# Designing a nanobody against a clostridial Se/S carrier-like protein

A surface that mixes carboxylates, lysines and exposed aliphatic groups poses a chemical problem: a binder must cover the nonpolar parts while compensating the charges for the water they lose. The site in this example was such a surface, formed by a helix, a loop and a strand edge of a putative Se/S carrier protein-like domain-containing protein from Clostridium.

Target sequence: MKEYYIIIFKNTHDVINGEKFLKEKGVKVNVMPTPALITQSCGISIKIDSEYIDMVKKFVEQDQLVVKNIYRRNDRGYTQL

Starting nanobody: QVQLVETGGGLVQPGGSLRLSCTASGFNIRDYKMRWVRQAPGKGLEWLSGIIFRLNITTYADSVKGRFTISRDNAKNTLYLQMNSLQPDDTAVYFCAARDYDDDTPSEDSLRGYYWGQGTQVTVSS

All structures, and the direction of every change in binding, were computed predictions that no measurement confirmed. Residues are numbered sequentially along each chain, not by an antibody scheme.

Initially, the nanobody's Lys33, Arg35 and Arg99 faced the target's acidic pair, Glu61 and Asp63, while its Trp47, Ile52, Ile57 and Thr59 lay against the target helix. Each step mutated the baseline, meaning the best nanobody so far.

Step 1. Lys33Asn + Arg35His replaced two CDR1 residues that hydrogen-bonded to the target backbone and formed salt bridges with its Asp63; Arg35 also paired with target Glu61. Predicted binding was greatly reduced, and the baseline stood. No reliable complex emerged, probably because the acidic pair had lost much of its countercharge.

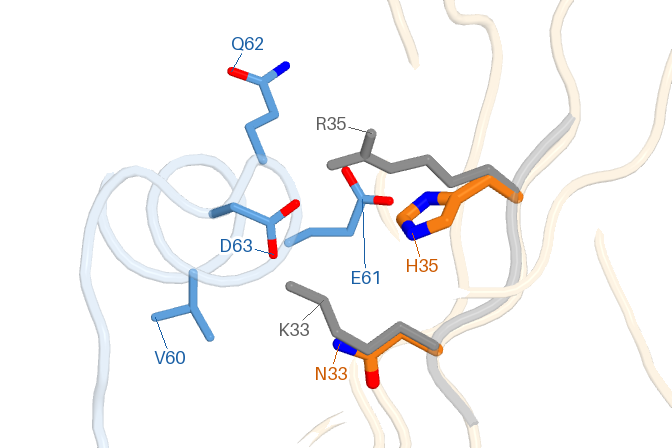
Arg35His and Lys33Asn are overlaid on the baseline pose near target Glu61 and Asp63, with old side chains gray, new ones orange and target residues blue. In every panel, a dashed line is a polar contact in that particular model; the description keeps to bonds found in a majority of the models.

Step 2. Gly50Ser + Ser110Glu altered a CDR2 glycine that grazed target Glu61 and a CDR3 serine that grazed target Gln62 and Asp63. The variant was predicted to bind worse and was dropped. Its placement was uncertain, but crowding at position 50 or repulsion of the new glutamate was plausible.

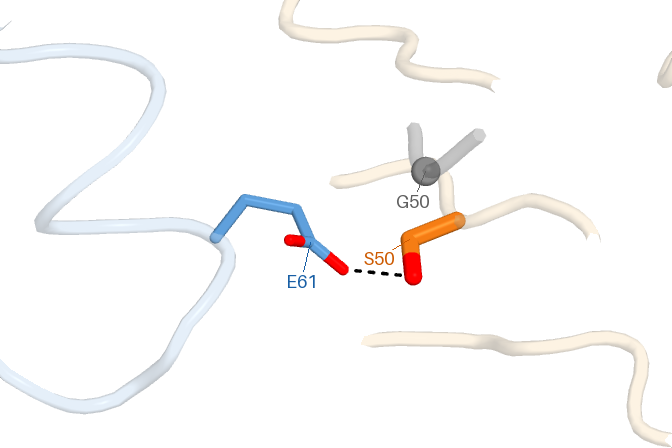
Gly50Ser is shown beside target Glu61.

Step 3. Arg35Pro + Leu55His + Asn56Gly changed the bridging arginine and two CDR2 residues that brushed the target's strand region and terminal Leu81. Predicted affinity decreased, leaving the baseline in place. No dependable binding mode was found, perhaps because proline cannot replace arginine's salt bridges.

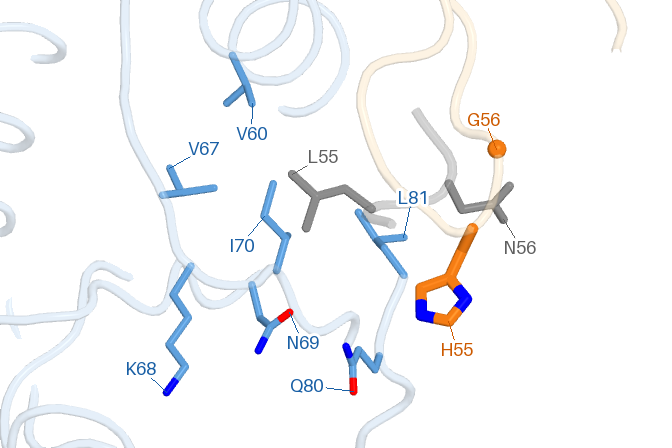
Leu55His and Asn56Gly are overlaid on the baseline pose near target Asn69 and Leu81.

Step 4. Arg35Glu + Asp104Gly + Ser107Asp replaced the same arginine, an aspartate paired with target Lys10, and a serine without lasting contacts. By the model, this variant was far less likely to bind, and it was discarded. It had no convincing orientation, possibly because the new carboxylates repelled the acidic pair.

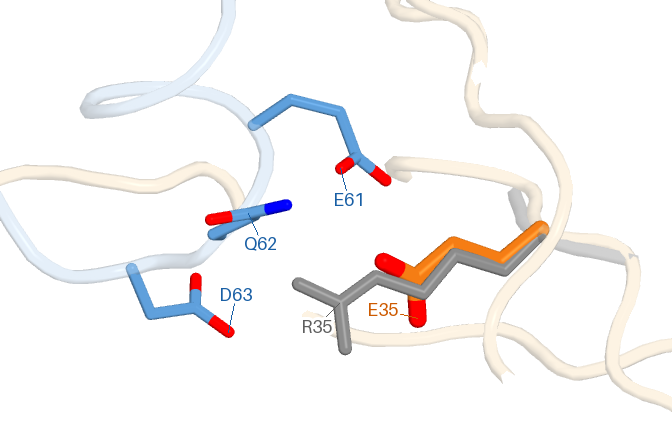
Arg35Glu is overlaid on the baseline pose beside target Glu61, Gln62 and Asp63.

Step 5. Gly50Met + Tyr101Val + Ser107Ala changed the glycine near target Glu61, a tyrosine skimming target Val67 and Lys68, and the unengaged serine. Predicted affinity decreased sharply, so none was kept. The complex was poorly defined; methionine may have needed more room than the glycine site offered.

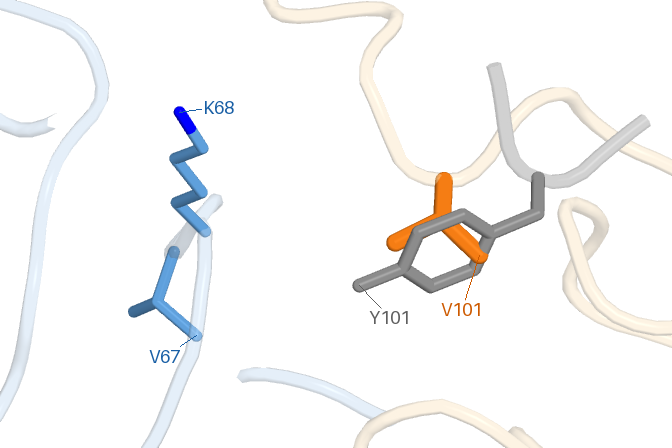
Tyr101Val is shown with target Val67 and Lys68.

Step 6. Asp104Thr + Ser107Thr + Glu108Pro altered three CDR3 residues, of which only Asp104 had a steady partner, target Lys10. Predicted binding was improved, and this variant became the baseline. The salt bridge disappeared, Thr104 and Thr107 lightly touched target Val66 and Asp63 respectively, and Pro108 made no lasting contact. Shedding negative charge near an acidic site, or stiffening the loop, may have outweighed the lost bridge.

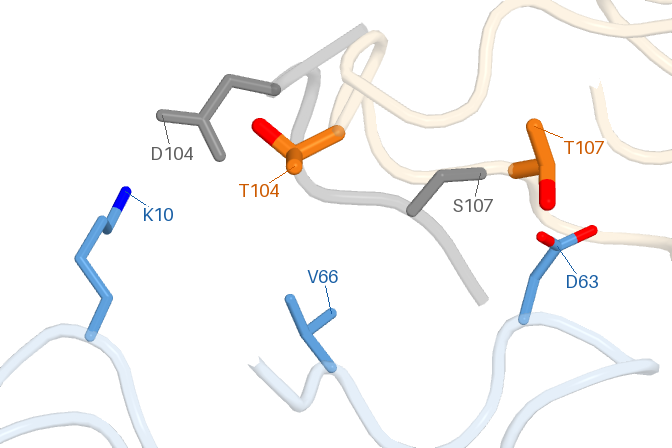
Asp104Thr and Ser107Thr appear with target Lys10, Asp63 and Val66.

Step 7. Arg35Tyr + Gly50Ala + Ile57Val replaced the arginine and glycine near target Glu61, plus an isoleucine resting on target Lys57 and Val60. The variant was predicted to bind much worse and was set aside. It could not be placed reliably, consistent with lost charge pairing and thinner packing on the helix.

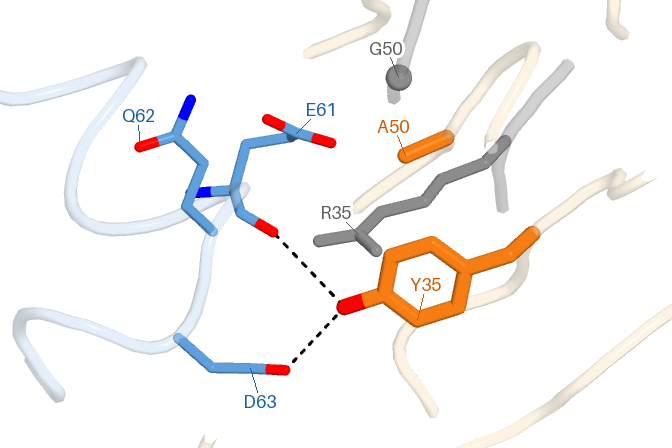
Arg35Tyr and Gly50Ala appear beside target Glu61, Gln62 and Asp63.

Step 8. Arg35Phe + Leu55Pro exchanged the bridging arginine and the leucine at the target's strand edge. Predicted binding was greatly reduced, and the baseline held. No clear complex resulted. Phenylalanine presumably could not satisfy the carboxylates, and proline may have distorted CDR2.

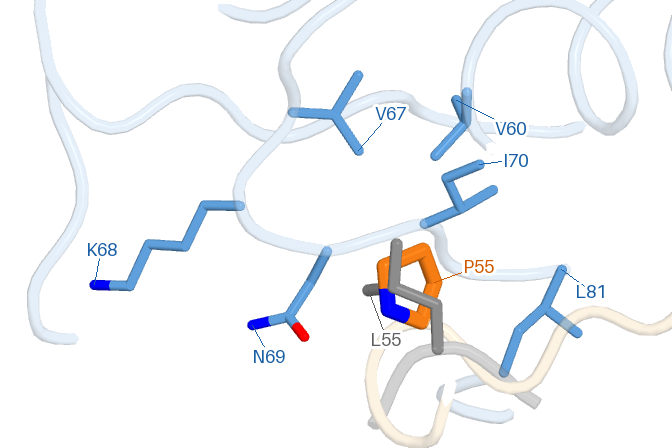
Leu55Pro is shown near target Val67, Lys68 and Asn69.

Step 9. Gly50Tyr + Thr59Arg changed the glycine beside target Glu61 and a threonine lying against target Lys57, Lys58 and Glu61. A large decrease in predicted affinity ruled the pair out. The geometry was unresolved, but both larger side chains could have crowded the helix, with arginine also meeting its lysines.

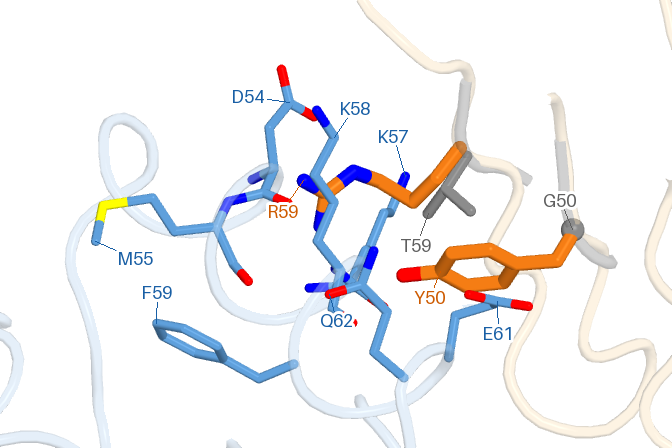
Thr59Arg and Gly50Tyr are overlaid on the baseline pose near target Lys57, Lys58 and Glu61.

Step 10. Arg35His + Asn56Asp replaced the bridging arginine and an asparagine now resting against target Leu81. Binding became far less likely by the model, and both mutations were dropped. No trustworthy arrangement appeared; histidine, shorter and mostly neutral, was probably a poor substitute for arginine.

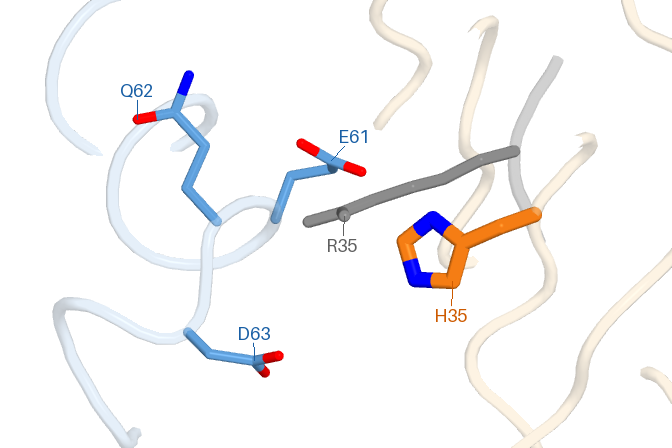
Arg35His is shown with target Glu61, Gln62 and Asp63.

Step 11. Phe53Gln + Tyr101Ala + Ser110Pro changed a phenylalanine without steady contacts, a tyrosine now hydrogen-bonded to the backbone of target Val67, and the serine near target Gln62 and Asp63. Predicted affinity increased, and all three entered the baseline. None of the new residues steadily touched the target, but nanobody Arg54 gained a hydrogen bond to the backbone of target Lys68. The benefit may therefore have come indirectly, through loop shape.

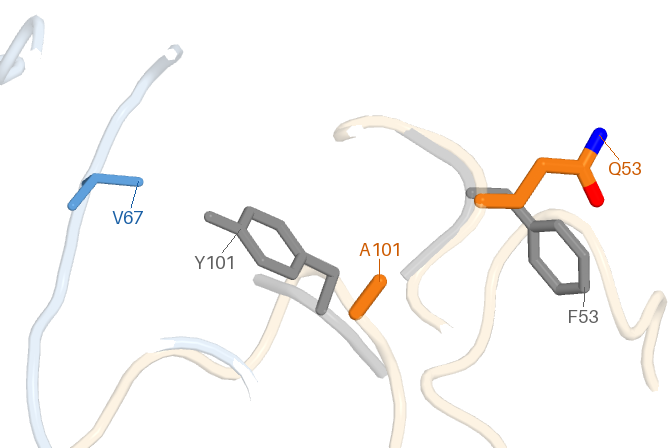
Tyr101Ala and Phe53Gln appear with target Val67.

Step 12. Ile52Asn + Arg99His replaced an isoleucine covering target Val60 and Glu61 and an arginine paired with target Asp63. Predicted binding was much reduced, so the baseline remained. The nanobody found no well-defined position, plausibly because nonpolar packing and a salt bridge were compromised together.

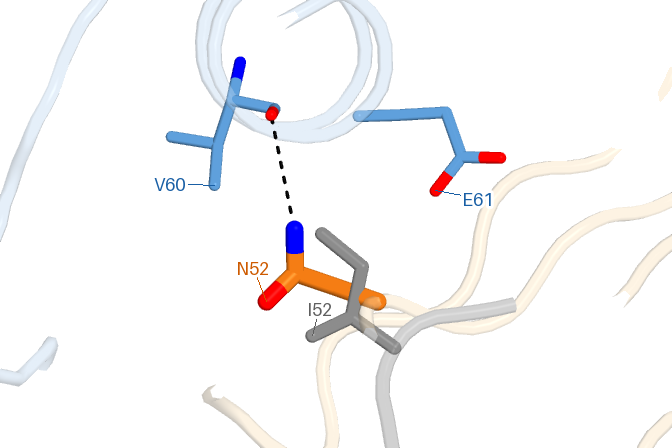
Ile52Asn is shown beside target Val60 and Glu61.

Step 13. Ile57Trp + Arg99Lys changed the isoleucine on target Lys57 and Val60 and the arginine on target Asp63. The variant was predicted to bind far worse and was not retained. Trp57 additionally reached target Ile70 and Leu81, Lys99 kept the salt bridge, and nanobody Thr107 gained a backbone hydrogen bond with target Asp63. However, nanobody Asn56 lost its hold on target Leu81, and nanobody Tyr114 its hydrogen bond to target Asp63. The bulky indole may have displaced its neighbor.

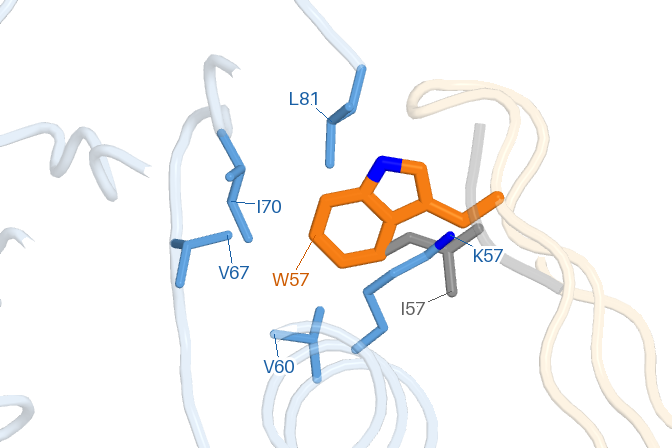
Ile57Trp appears among target Lys57, Val60, Ile70 and Leu81.

Step 14. Lys33Ser + Gly50Pro + Arg54Asn replaced the lysine engaging target Val60, Glu61 and Asp63, the nearby glycine, and the arginine bonded to target Lys68. Predicted affinity decreased steeply, and the baseline was kept. No credible complex formed; the shorter side chains probably could not reach their partners, and proline may have strained the backbone.

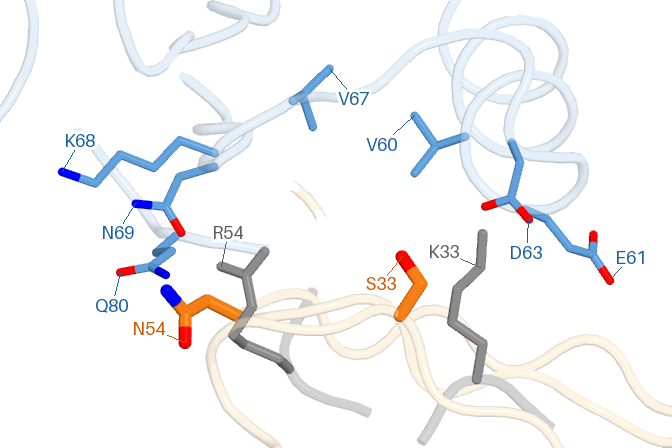
Arg54Asn and Lys33Ser appear with target Val60, Glu61, Asp63 and Lys68.

Step 15. Lys33Tyr + Asn56Val + Thr59Arg changed that lysine, the asparagine hydrogen-bonded to the backbone of target Leu81, and the threonine on target Lys57 and Lys58. The model rated this variant far less likely to bind, and it was discarded. Its orientation was uncertain, and any of the three mutations could have contributed.

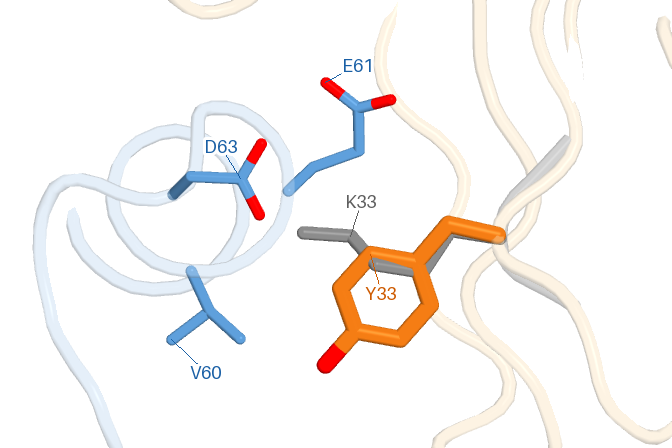
Lys33Tyr is overlaid on the baseline pose near target Val60, Glu61 and Asp63.

Step 16. Arg35Asn + Arg54Leu + Thr59Arg altered residues touching the target's acidic pair, Lys68 backbone and helix lysines, respectively. Predicted binding was greatly reduced, and nothing was carried forward. No reliable placement emerged, perhaps because positive charge was removed near acids and added near lysines.

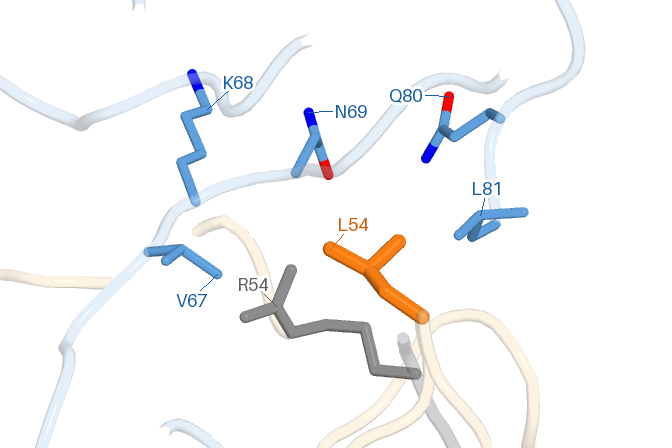
Arg54Leu is shown near target Val67, Lys68 and Asn69.

Step 17. Thr58Ile + Tyr114Leu replaced a threonine without lasting contacts and the tyrosine hydrogen-bonded to target Asp63. Predicted affinity increased greatly, making this variant the baseline. Neither new residue steadily touched the target, but nanobody Arg99 and Thr107 now pressed against target Asp63, with Thr107 adding a backbone-to-backbone hydrogen bond. Removing the ring may have let CDR3 settle closer. The same exchange of hydrogen bonds occurred in step 13, however, so it did not guarantee a gain, and Ile58 may also have contributed.

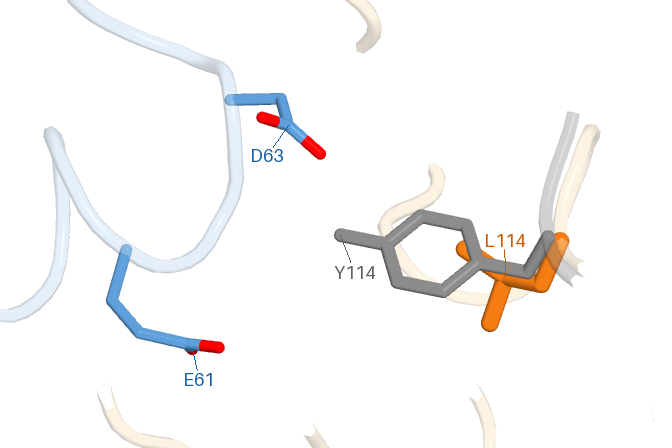
Tyr114Leu is shown with target Glu61 and Asp63.

Step 18. Lys33Arg + Leu55Trp + Pro106Arg changed the lysine bonded to target Val60 and Asp63, a leucine against target Asn69, and a proline against target Val66. The variant was predicted to bind much worse, and the baseline stood. Arg33 and Arg106 preserved the earlier contacts, while Trp55 added packing on target Val60 and Val67 and a hydrogen bond to target Asn69. These contacts did not explain the result.

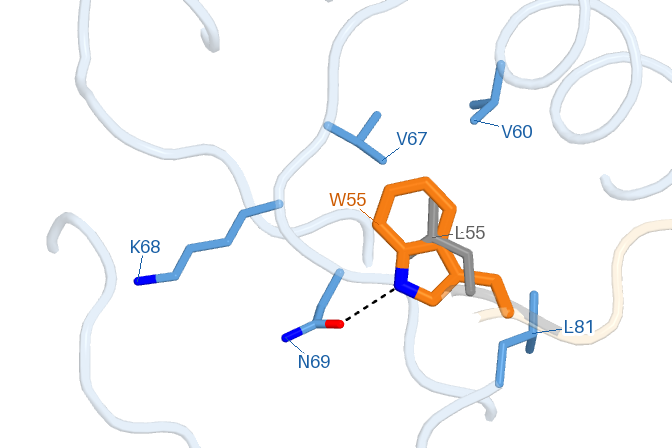
Leu55Trp appears among target Val60, Val67 and Asn69.

The best design was that of step 17, which also carried the mutations of steps 6 and 11. It was predicted to bind far better than the starting nanobody, through a confidently modelled interface.

Final nanobody: QVQLVETGGGLVQPGGSLRLSCTASGFNIRDYKMRWVRQAPGKGLEWLSGIIQRLNIITYADSVKGRFTISRDNAKNTLYLQMNSLQPDDTAVYFCAARDADDTTPTPDPLRGLYWGQGTQVTVSS

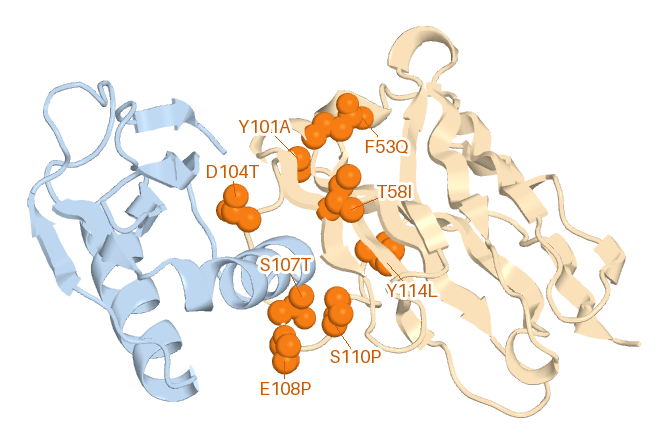
The final complex shows the target in pale blue, the nanobody in pale orange, and side chains that differ from the start as orange spheres.

For this target, the predictions favored long, positively charged side chains around its Glu61 and Asp63, supplied by nanobody Lys33, Arg35 and Arg99. Beside them, nanobody Trp47, aliphatic Ile52 and Ile57, and compact Thr59 covered the helix, with glycine at position 50. The nanobody's polar Arg54, Asn56 and Thr107 hydrogen-bonded to the target backbone, while its small Thr104 and Pro106 rested on target Val66.

Predicted gains came from changes around this core, which left CDR3 less acidic, less aromatic and richer in proline. The predictions disfavored variants that replaced any of the three basic residues, even conservatively, enlarged Gly50, or put arginine at nanobody position 59 or tryptophan at 55 or 57. Because every step combined mutations, these preferences remain inferences about individual positions.